# Mutating a nanobody against ribonuclease VapC

The nanobody covers a patch of helices and loops on ribonuclease VapC from Candidatus Daviesbacteria. Aromatic and aliphatic side chains lie there among charged and polar ones, offering both nonpolar contact and hydrogen bonds.

Target: MEIALDTNIFILAYDKKTPKGDIARKLLQKNKESNTRIFISVIVIEEFLVRIYKQELEKDILKYEDFITAGGFITVVEVNRQIARTAAKLRAEYSSLRTPDAIHLATAIVSGAKLFITTDKRIPKNIKGLKVIVLSKTN

Starting nanobody: DVQLQASGGGSVQAGGSLRLSCVASQNIYDFFGMGWYRQVPGSQRERVALINFLLTKYAGSVEGRFTISRDNAKNSIYLQMNNLKPEDSAVYYCRAFSDDSYWGQGTQVTVSS

Backbone model:
Amino acid sequence: MEIALDTNIFILAYDKKTPKGDIARKLLQKNKESNTRIFISVIVIEEFLVRIYKQELEKDILKYEDFITAGGFITVVEVNRQIARTAAKLRAEYSSLRTPDAIHLATAIVSGAKLFITTDKRIPKNIKGLKVIVLSKTN
Amino acid sequence: DVQLQASGGGSVQAGGSLRLSCVASQNIYDFFGMGWYRQVPGSQRERVALINFLLTKYAGSVEGRFTISRDNAKNSIYLQMNNLKPEDSAVYYCRAFSDDSYWGQGTQVTVSS
Repeated sequence: MEIALDTNIFILAYDKKTPKGDIARKLLQKNKESNTRIFISVIVIEEFLVRIYKQELEKDILKYEDFITAGGFITVVEVNRQIARTAAKLRAEYSSLRTPDAIHLATAIVSGAKLFITTDKRIPKNIKGLKVIVLSKTN
Repeated sequence: DVQLQASGGGSVQAGGSLRLSCVASQNIYDFFGMGWYRQVPGSQRERVALINFLLTKYAGSVEGRFTISRDNAKNSIYLQMNNLKPEDSAVYYCRAFSDDSYWGQGTQVTVSS
């Protein structure tokens, strides 16, 4: 099973005190099973590290990157021309879709993910070839 | 409209202890981190302690003497300050990190020799 995640899943997984955090954490644990592969855009790292830089934790950057990538078990995908073209097509088709979300979705599509998991209700759910699952507080 | 209310400051002799509290107007796990800062007149605020989902950090001058903790049920963070020194005298501020940064009102700590 090939899945892609946005940045908010990592943020939620590490809030150990909420039901949504428990779901996200269980989801990330699935990547340790032999039949699950997780892909993220390199932009997930950028979006996550903004928080770390705001806390003035530059000396710990590699610890946070290692955390996001699960010590290398999560595949980080660079933004290449194919992903950029796919993201542009998505934005042309879904006019409310902003560039970071379009890159996350395009990365999922180009990487062959069948499932994209997010907390953002605004992500289009009718993208052909990609099932979008929105985690909510109530499930 | 995030509001942070710091309290627990006071006067204490060197070697004594104080516990600072900071109450947030919302669930503290909605922030990606919280911390304590201090300021003496004429200086910039300096970070004393920080807590987030991955680690806890302390300034070298307070490590081993101060402990940051949080209690989500009370929307609060704390700073337990033990073995206080005159150099710890300052106004202490709590801070919350979100898309914006939020500061509490200061609480004065005075350590006399």

Residues are numbered sequentially along each chain, without an antibody numbering scheme. All structures and changes in binding are computed, and none is confirmed by experiment.

## Trial 1: L55Q and F97Y

Binder L55, in CDR2, rests against target L57, D60 and Y64, while binder F97, in CDR3, touches target K54 and Q55. Does predicted binding survive L55Q and F97Y intact?

Result: Yes, and it is predicted to improve. Binder Q55 stays against target Y64 and hydrogen-bonds to D60, K63 and Y64. Binder Y97 touches target Q55, and framework R47 loses a hydrogen bond to target E56. An amide probably suits this polar edge better than leucine, though neither mutation is tested alone. Both carry forward.

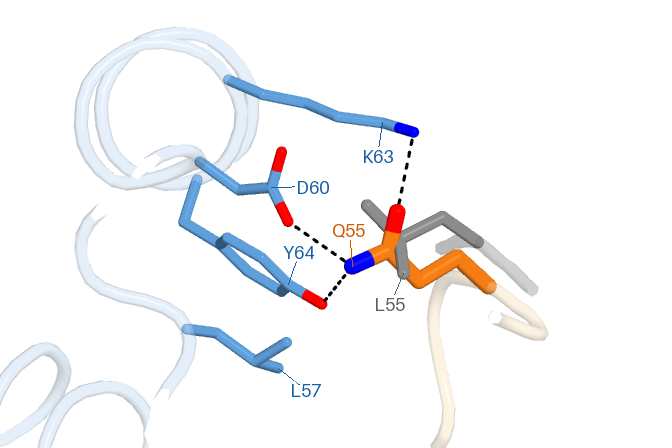
L55Q beside target L57, D60, K63 and Y64, with the old side chain gray, the new one orange and target residues blue. Only one of the repeated predictions is pictured each time, with dashes for its possible hydrogen bonds; some don't hold up in repeat predictions, and the text doesn't count them.

## Trial 2: Y29L and F53P

Binder Y29, in CDR1, touches target D15. Binder F53, in CDR2, nestles among target I11, Y14, F48, Y64 and F67. Does Y29L with F53P improve on the best design so far?

Result: No, predicted binding regresses sharply. The nanobody shifts, its L29 meeting target T18 and its P53 only grazing target Y14 and D15. Proline's rigid backbone may distort CDR2.

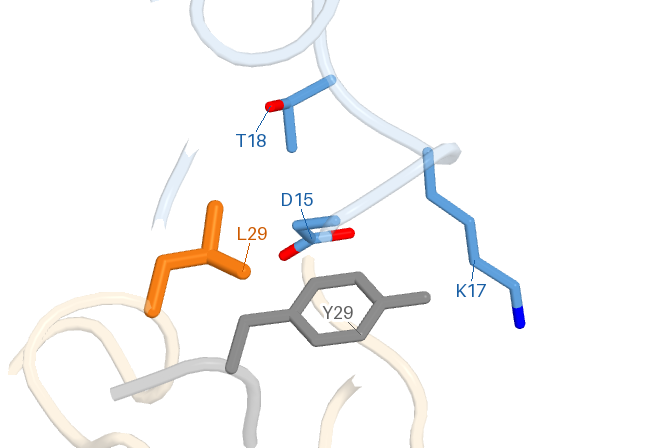
Y29L beside target D15, K17 and T18.

## Trial 3: L50S and Y97E

Binder L50, in CDR2, leans on target L57, and binder Y97 on target Q55. Should we worry that L50S and Y97E might wreck predicted binding?

Result: Yes, it is predicted to worsen greatly, and the nanobody cannot be placed reliably. Both mutations remove nonpolar surface, which may loosen the fit.

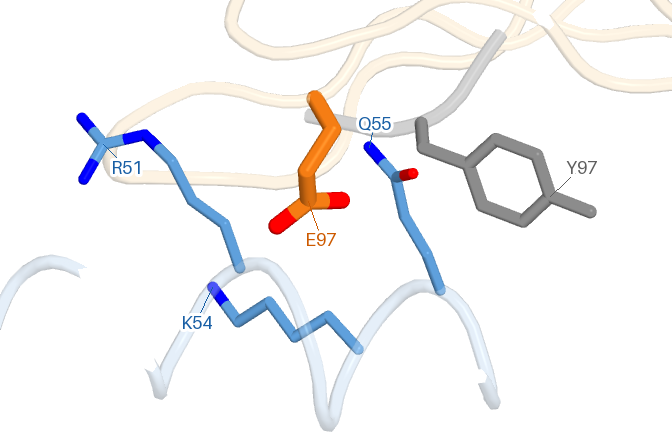
Y97E beside target R51, K54 and Q55.

## Trial 4: F32Q and F53V

Binder F32, in CDR1, lies against target R51, K54 and Q55, its backbone hydrogen-bonding to the last. Binder F53 sits in the target's aromatic cluster. Does modelled binding survive F32Q and F53V?

Result: No, it is predicted to weaken severely. No dependable arrangement emerges, so the cost of losing either ring is unclear.

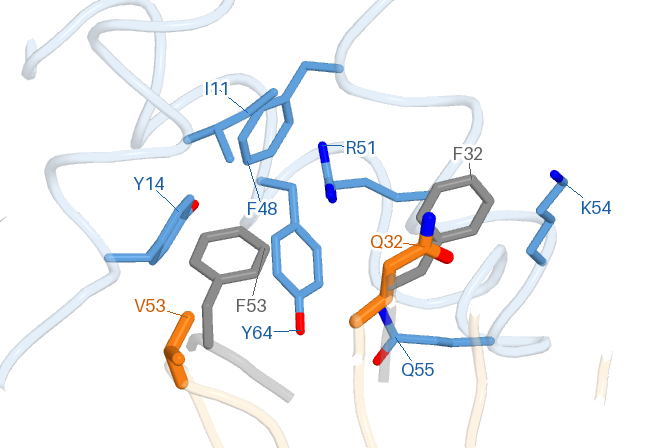
F53V and F32Q among target I11, Y14, F48, R51, K54, Q55 and Y64.

## Trial 5: N52R and R95H

Binder N52, in CDR2, hydrogen-bonds to target Q55 and Y64. Binder R95, in CDR3, forms a salt bridge with target E56. Is N52R with R95H an improvement?

Result: No, it is a large predicted regression, with no trustworthy placement. Arginine may be too long for asparagine's site, and the mostly neutral histidine is unlikely to keep the salt bridge.

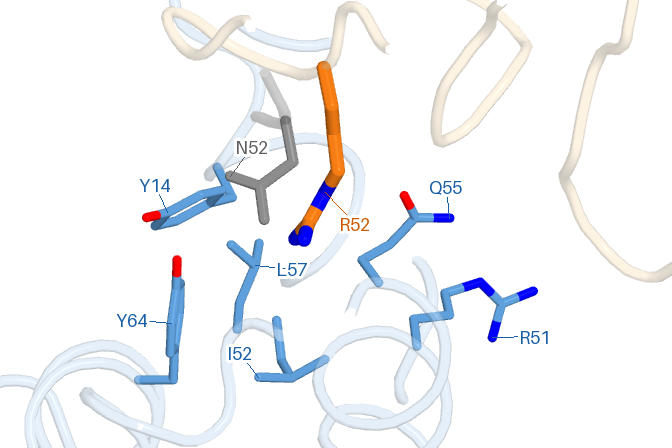
N52R among target Y14, R51, I52, Q55, L57 and Y64.

## Trial 6: Y29F and N52I

Binder Y29 contacts target D15, and binder N52 bonds to target Q55 and Y64. Are Y29F and N52I cause for concern?

Result: Yes, binding is expected to be far worse, and the complex is uncertain. Isoleucine's side chain cannot hydrogen-bond, a plausible cause, although losing the tyrosine hydroxyl could contribute.

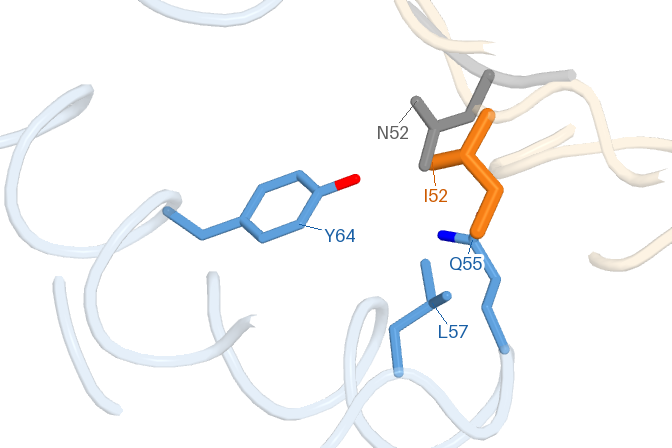
N52I, laid onto the earlier design's pose, near target Q55, L57 and Y64.

## Trial 7: L54V and K57G

In CDR2, L54 touches target Y14, K63, Y64 and F67, while K57 lies along target L57 and pairs with target D60. Does predicted binding withstand L54V and K57G?

Result: No, predicted binding falls steeply, leaving no clear docking position. Valine has less reach and glycine cannot form the salt bridge, so either may be responsible.

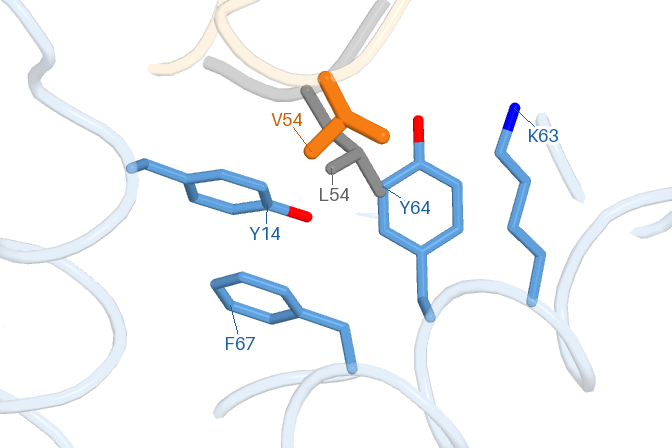
L54V beside target Y14, K63, Y64 and F67.

## Trial 8: K57R and D99T

Binder K57 forms a salt bridge with target D60, and the backbone of D99, in CDR3, hydrogen-bonds to target K54. Do K57R and D99T represent an improvement?

Result: No, computed binding is far poorer and the geometry is unreliable. Arginine keeps the charge and threonine the backbone, so the old contacts do not readily explain this.

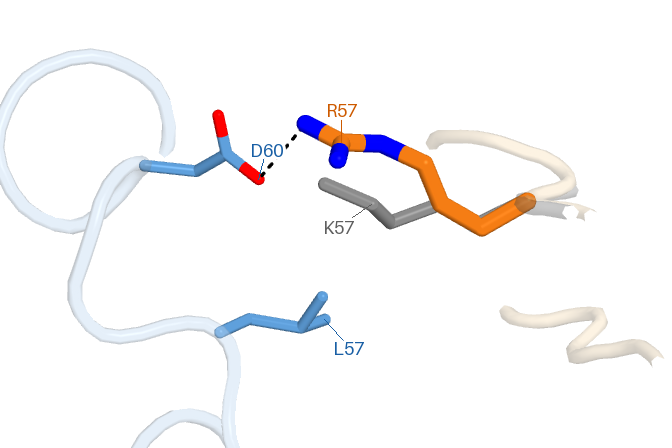
K57R beside target L57 and D60.

## Trial 9: F53W and L54W

Binder F53 and L54 both touch target Y14, Y64 and F67. Should we fear for predicted binding with F53W and L54W?

Result: Yes, it is predicted to worsen. Binder W53 touches only target D15, binder W54 only target Y64, and binder Q55 loses its hydrogen bond to target K63. Adjacent tryptophans may be too bulky here.

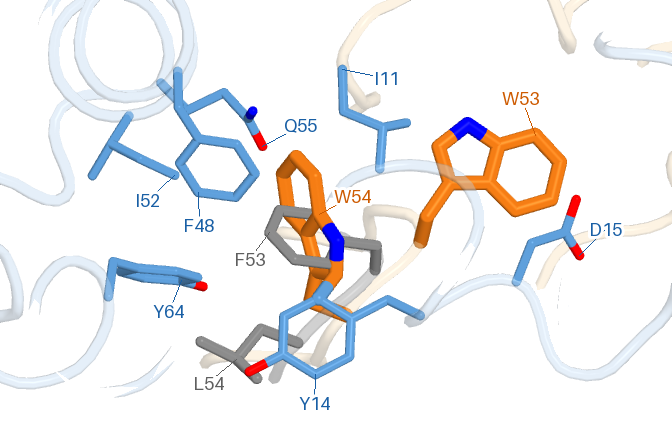
F53W and L54W among target I11, Y14, D15, F48 and Y64.

## Trial 10: N52L and D99Q

Binder N52 hydrogen-bonds to target Q55 and Y64, and binder D99 to target K54 through its own backbone. Does modelled binding come through N52L and D99Q intact?

Result: No, it weakens greatly in the prediction, which finds no convincing placement. Leucine is close to asparagine in size, suggesting that polarity matters, but D99Q may share the blame.

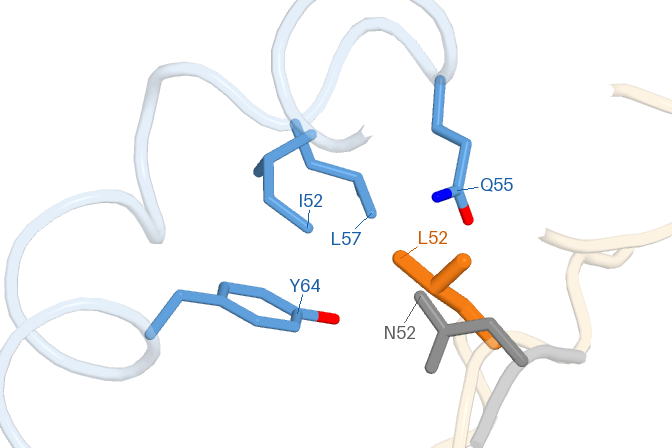
N52L, laid onto the earlier design's pose, near target I52, Q55, L57 and Y64.

## Trial 11: N52I and D99N

Binder N52 links target Q55 and Y64, while binder D99 holds target K54. Does the N52I and D99N variant improve predicted binding?

Result: No, it is a large predicted setback, with no reliable structure. D99N preserves shape but removes a charge. The lost hydrogen bonds of binder N52 are again a likely factor.

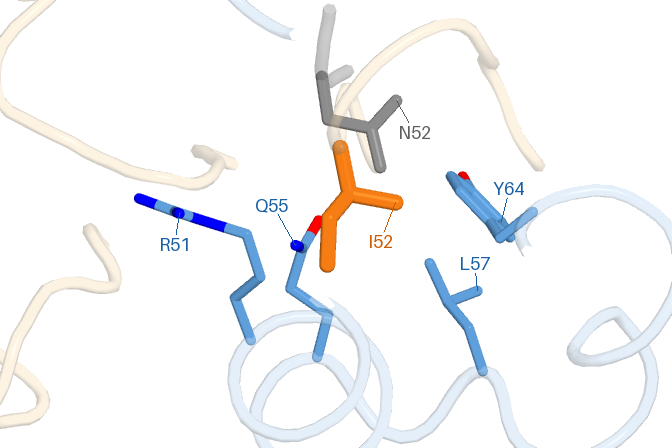
N52I, laid onto the earlier design's pose, near target R51, Q55, L57 and Y64.

## Trial 12: Q55L and K57N

Binder Q55 hydrogen-bonds to target D60, K63 and Y64, and binder K57 pairs with the same D60. Should Q55L and K57N worry us?

Result: Yes, expected binding drops sharply, and the nanobody's position is unresolved. Giving up both the amide and the positive charge probably leaves target D60 poorly partnered.

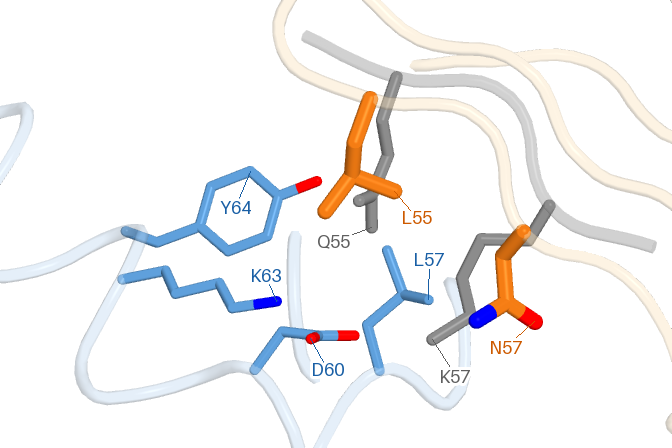
Q55L and K57N beside target L57, D60, K63 and Y64.

## Trial 13: F53L and Q55L

Binder F53 reaches target I11 and the aromatic cluster, while binder Q55 bonds to target D60, K63 and Y64. Does predicted binding survive F53L and Q55L?

Result: No, it is modelled as far weaker. Binder L53 touches target Y14 and D15, binder L55 keeps only target Y64, and binder L54 loses target K63. The missing glutamine hydrogen bonds may account for part of the decline.

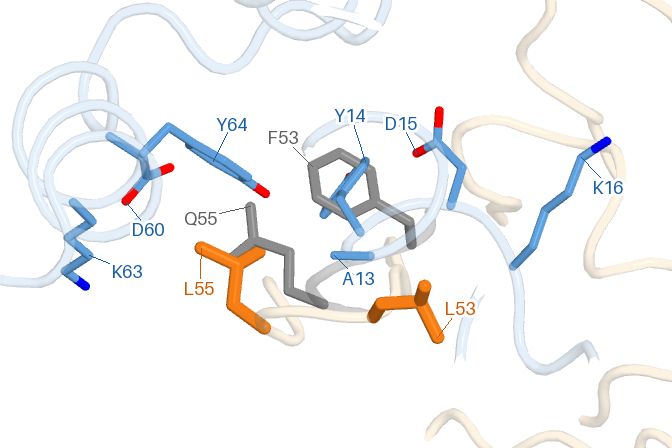
F53L and Q55L near target Y14, D15, D60, K63 and Y64.

## Trial 14: D30G and F32W

In CDR1, D30 only brushes target K137, and F32 lies on target R51, K54 and Q55. Is D30G with F32W an improvement?

Result: No, predicted binding is about the same, and neither mutation is kept. Binder G30 makes no steady contact. Binder W32 retains target R51 and K54 and the backbone bond to target Q55, so another aromatic ring seems tolerable.

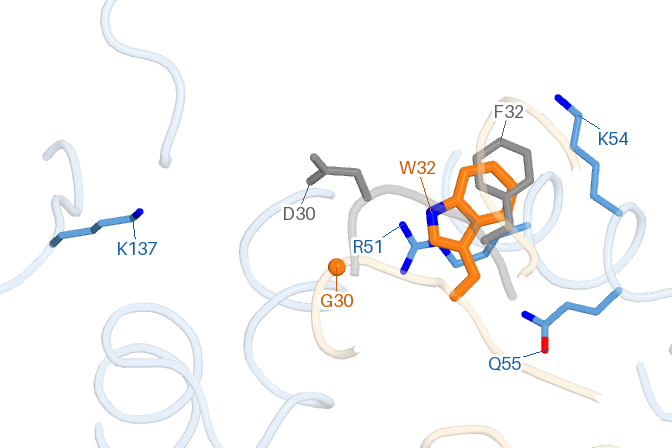
F32W and D30G with target R51, K54, Q55 and K137.

## Trial 15: Y29T and F53A

Binder Y29 rests on target D15, and binder F53 contacts target I11, Y14, F48, Y64 and F67. Should we worry that Y29T and F53A might wreck predicted binding?

Result: No, they are predicted to enhance it, and both join the best design so far. Binder T29 touches target D15 and K17 and hydrogen-bonds to the K17 backbone. Binder A53 meets target Y14 and D15. Binder N52 and the F32 backbone gain hydrogen bonds to target Y14, although binder Q55 loses its bond to target K63. The smaller side chains may let the loops settle around target Y14, but neither can be credited alone.

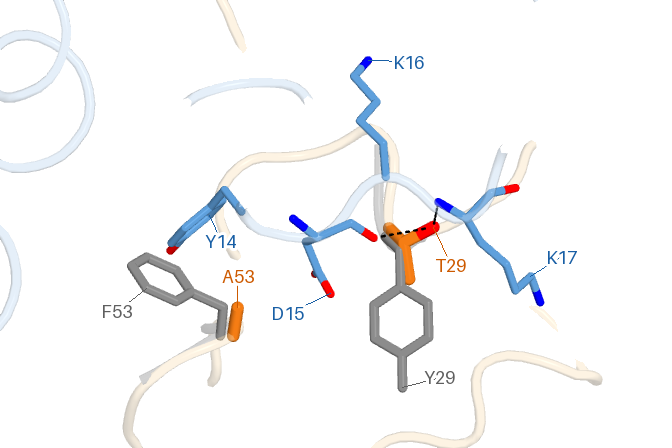
F53A and Y29T, with the old binder laid onto the new pose, beside target Y14, D15, K16 and K17.

## Trial 16: G33A and L54I

Binder G33, in CDR1, scarcely reaches target Q55, and binder L54 contacts target Y14, K63, Y64 and F67. Does modelled binding survive G33A and L54I intact?

Result: No, it is predicted to weaken greatly. Binder A33 presses on target Q55, and binder I54 misses target K63. The binder also loses the F32 bond to target Y14, the L50 contact with target L57 and a D99 salt bridge to target R51. The added methyl or altered branching may push the loops out of register.

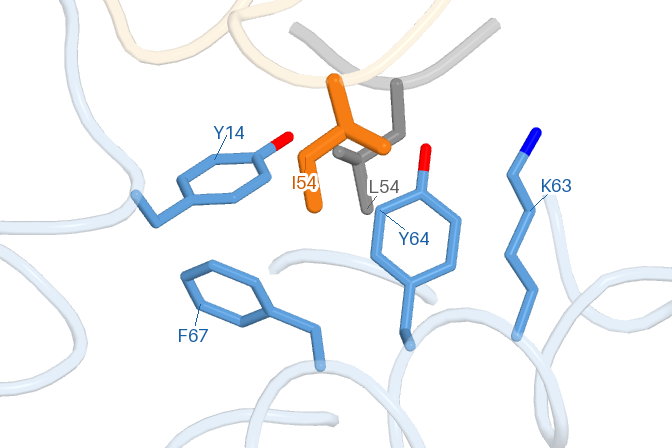
L54I beside target Y14, K63, Y64 and F67.

## Trial 17: L50S and L54Y

Binder L50 touches target Q55 and L57, and binder L54 sits among target Y14, K63, Y64 and F67. Do L50S and L54Y improve on the best design so far?

Result: No, predicted binding regresses severely, with no credible placement. Serine may sacrifice nonpolar contact, and tyrosine may crowd the target's rings.

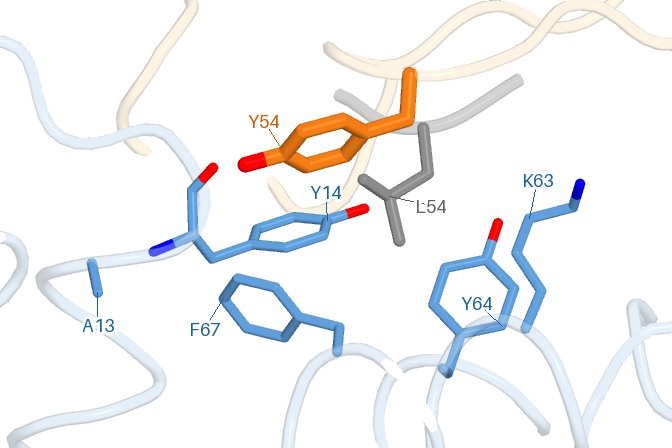
L54Y, laid onto the earlier design's pose, near target A13, Y14, K63, Y64 and F67.

## The final design

The overall best comes from trial 15 and carries Y29T, F53A, L55Q and F97Y. It is predicted to bind far better than the starting nanobody, with moderate confidence in the modelled interface.

Final nanobody: DVQLQASGGGSVQAGGSLRLSCVASQNITDFFGMGWYRQVPGSQRERVALINALQTKYAGSVEGRFTISRDNAKNSIYLQMNNLKPEDSAVYYCRAYSDDSYWGQGTQVTVSS

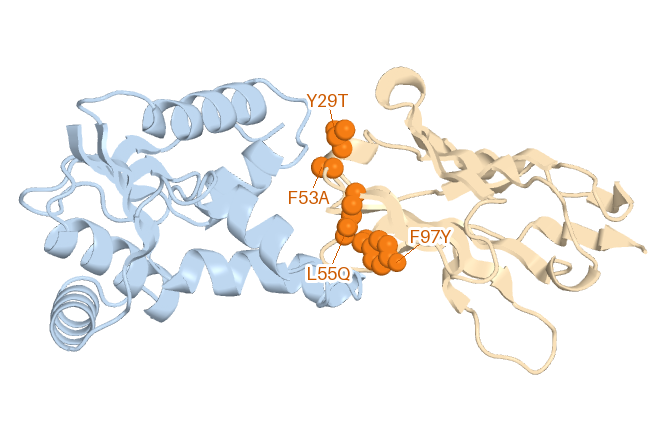
The final complex, with the target pale blue, the binder pale orange and side chains that differ from the start as orange spheres.

## What this target wants

The predictions favor a CDR2 that mixes nonpolar contact with hydrogen bonding. Binder L50 covers target L57, and binder L54 fits against target Y14, Y64 and F67. Binder N52 offers an amide to target Y14, Q55 and Y64, while binder Q55 and K57 meet target D60 with an amide and a positive charge.

Around that core, they favor an aromatic ring at binder position 32 against target R51, another at 97 against target Q55, and binder D99 near target R51 and K54. Small residues at binder positions 29 and 53 do well as the threonine and alanine pair, even though phenylalanine at 53 reaches more of the target.

Every trial pairs two mutations, so lessons about single positions are inferences. With that caution, the predictions argue against nonpolar residues or arginine at binder position 52, serine at 50, beta-branched or aromatic residues at 54, a return to leucine at 55, and replacing K57.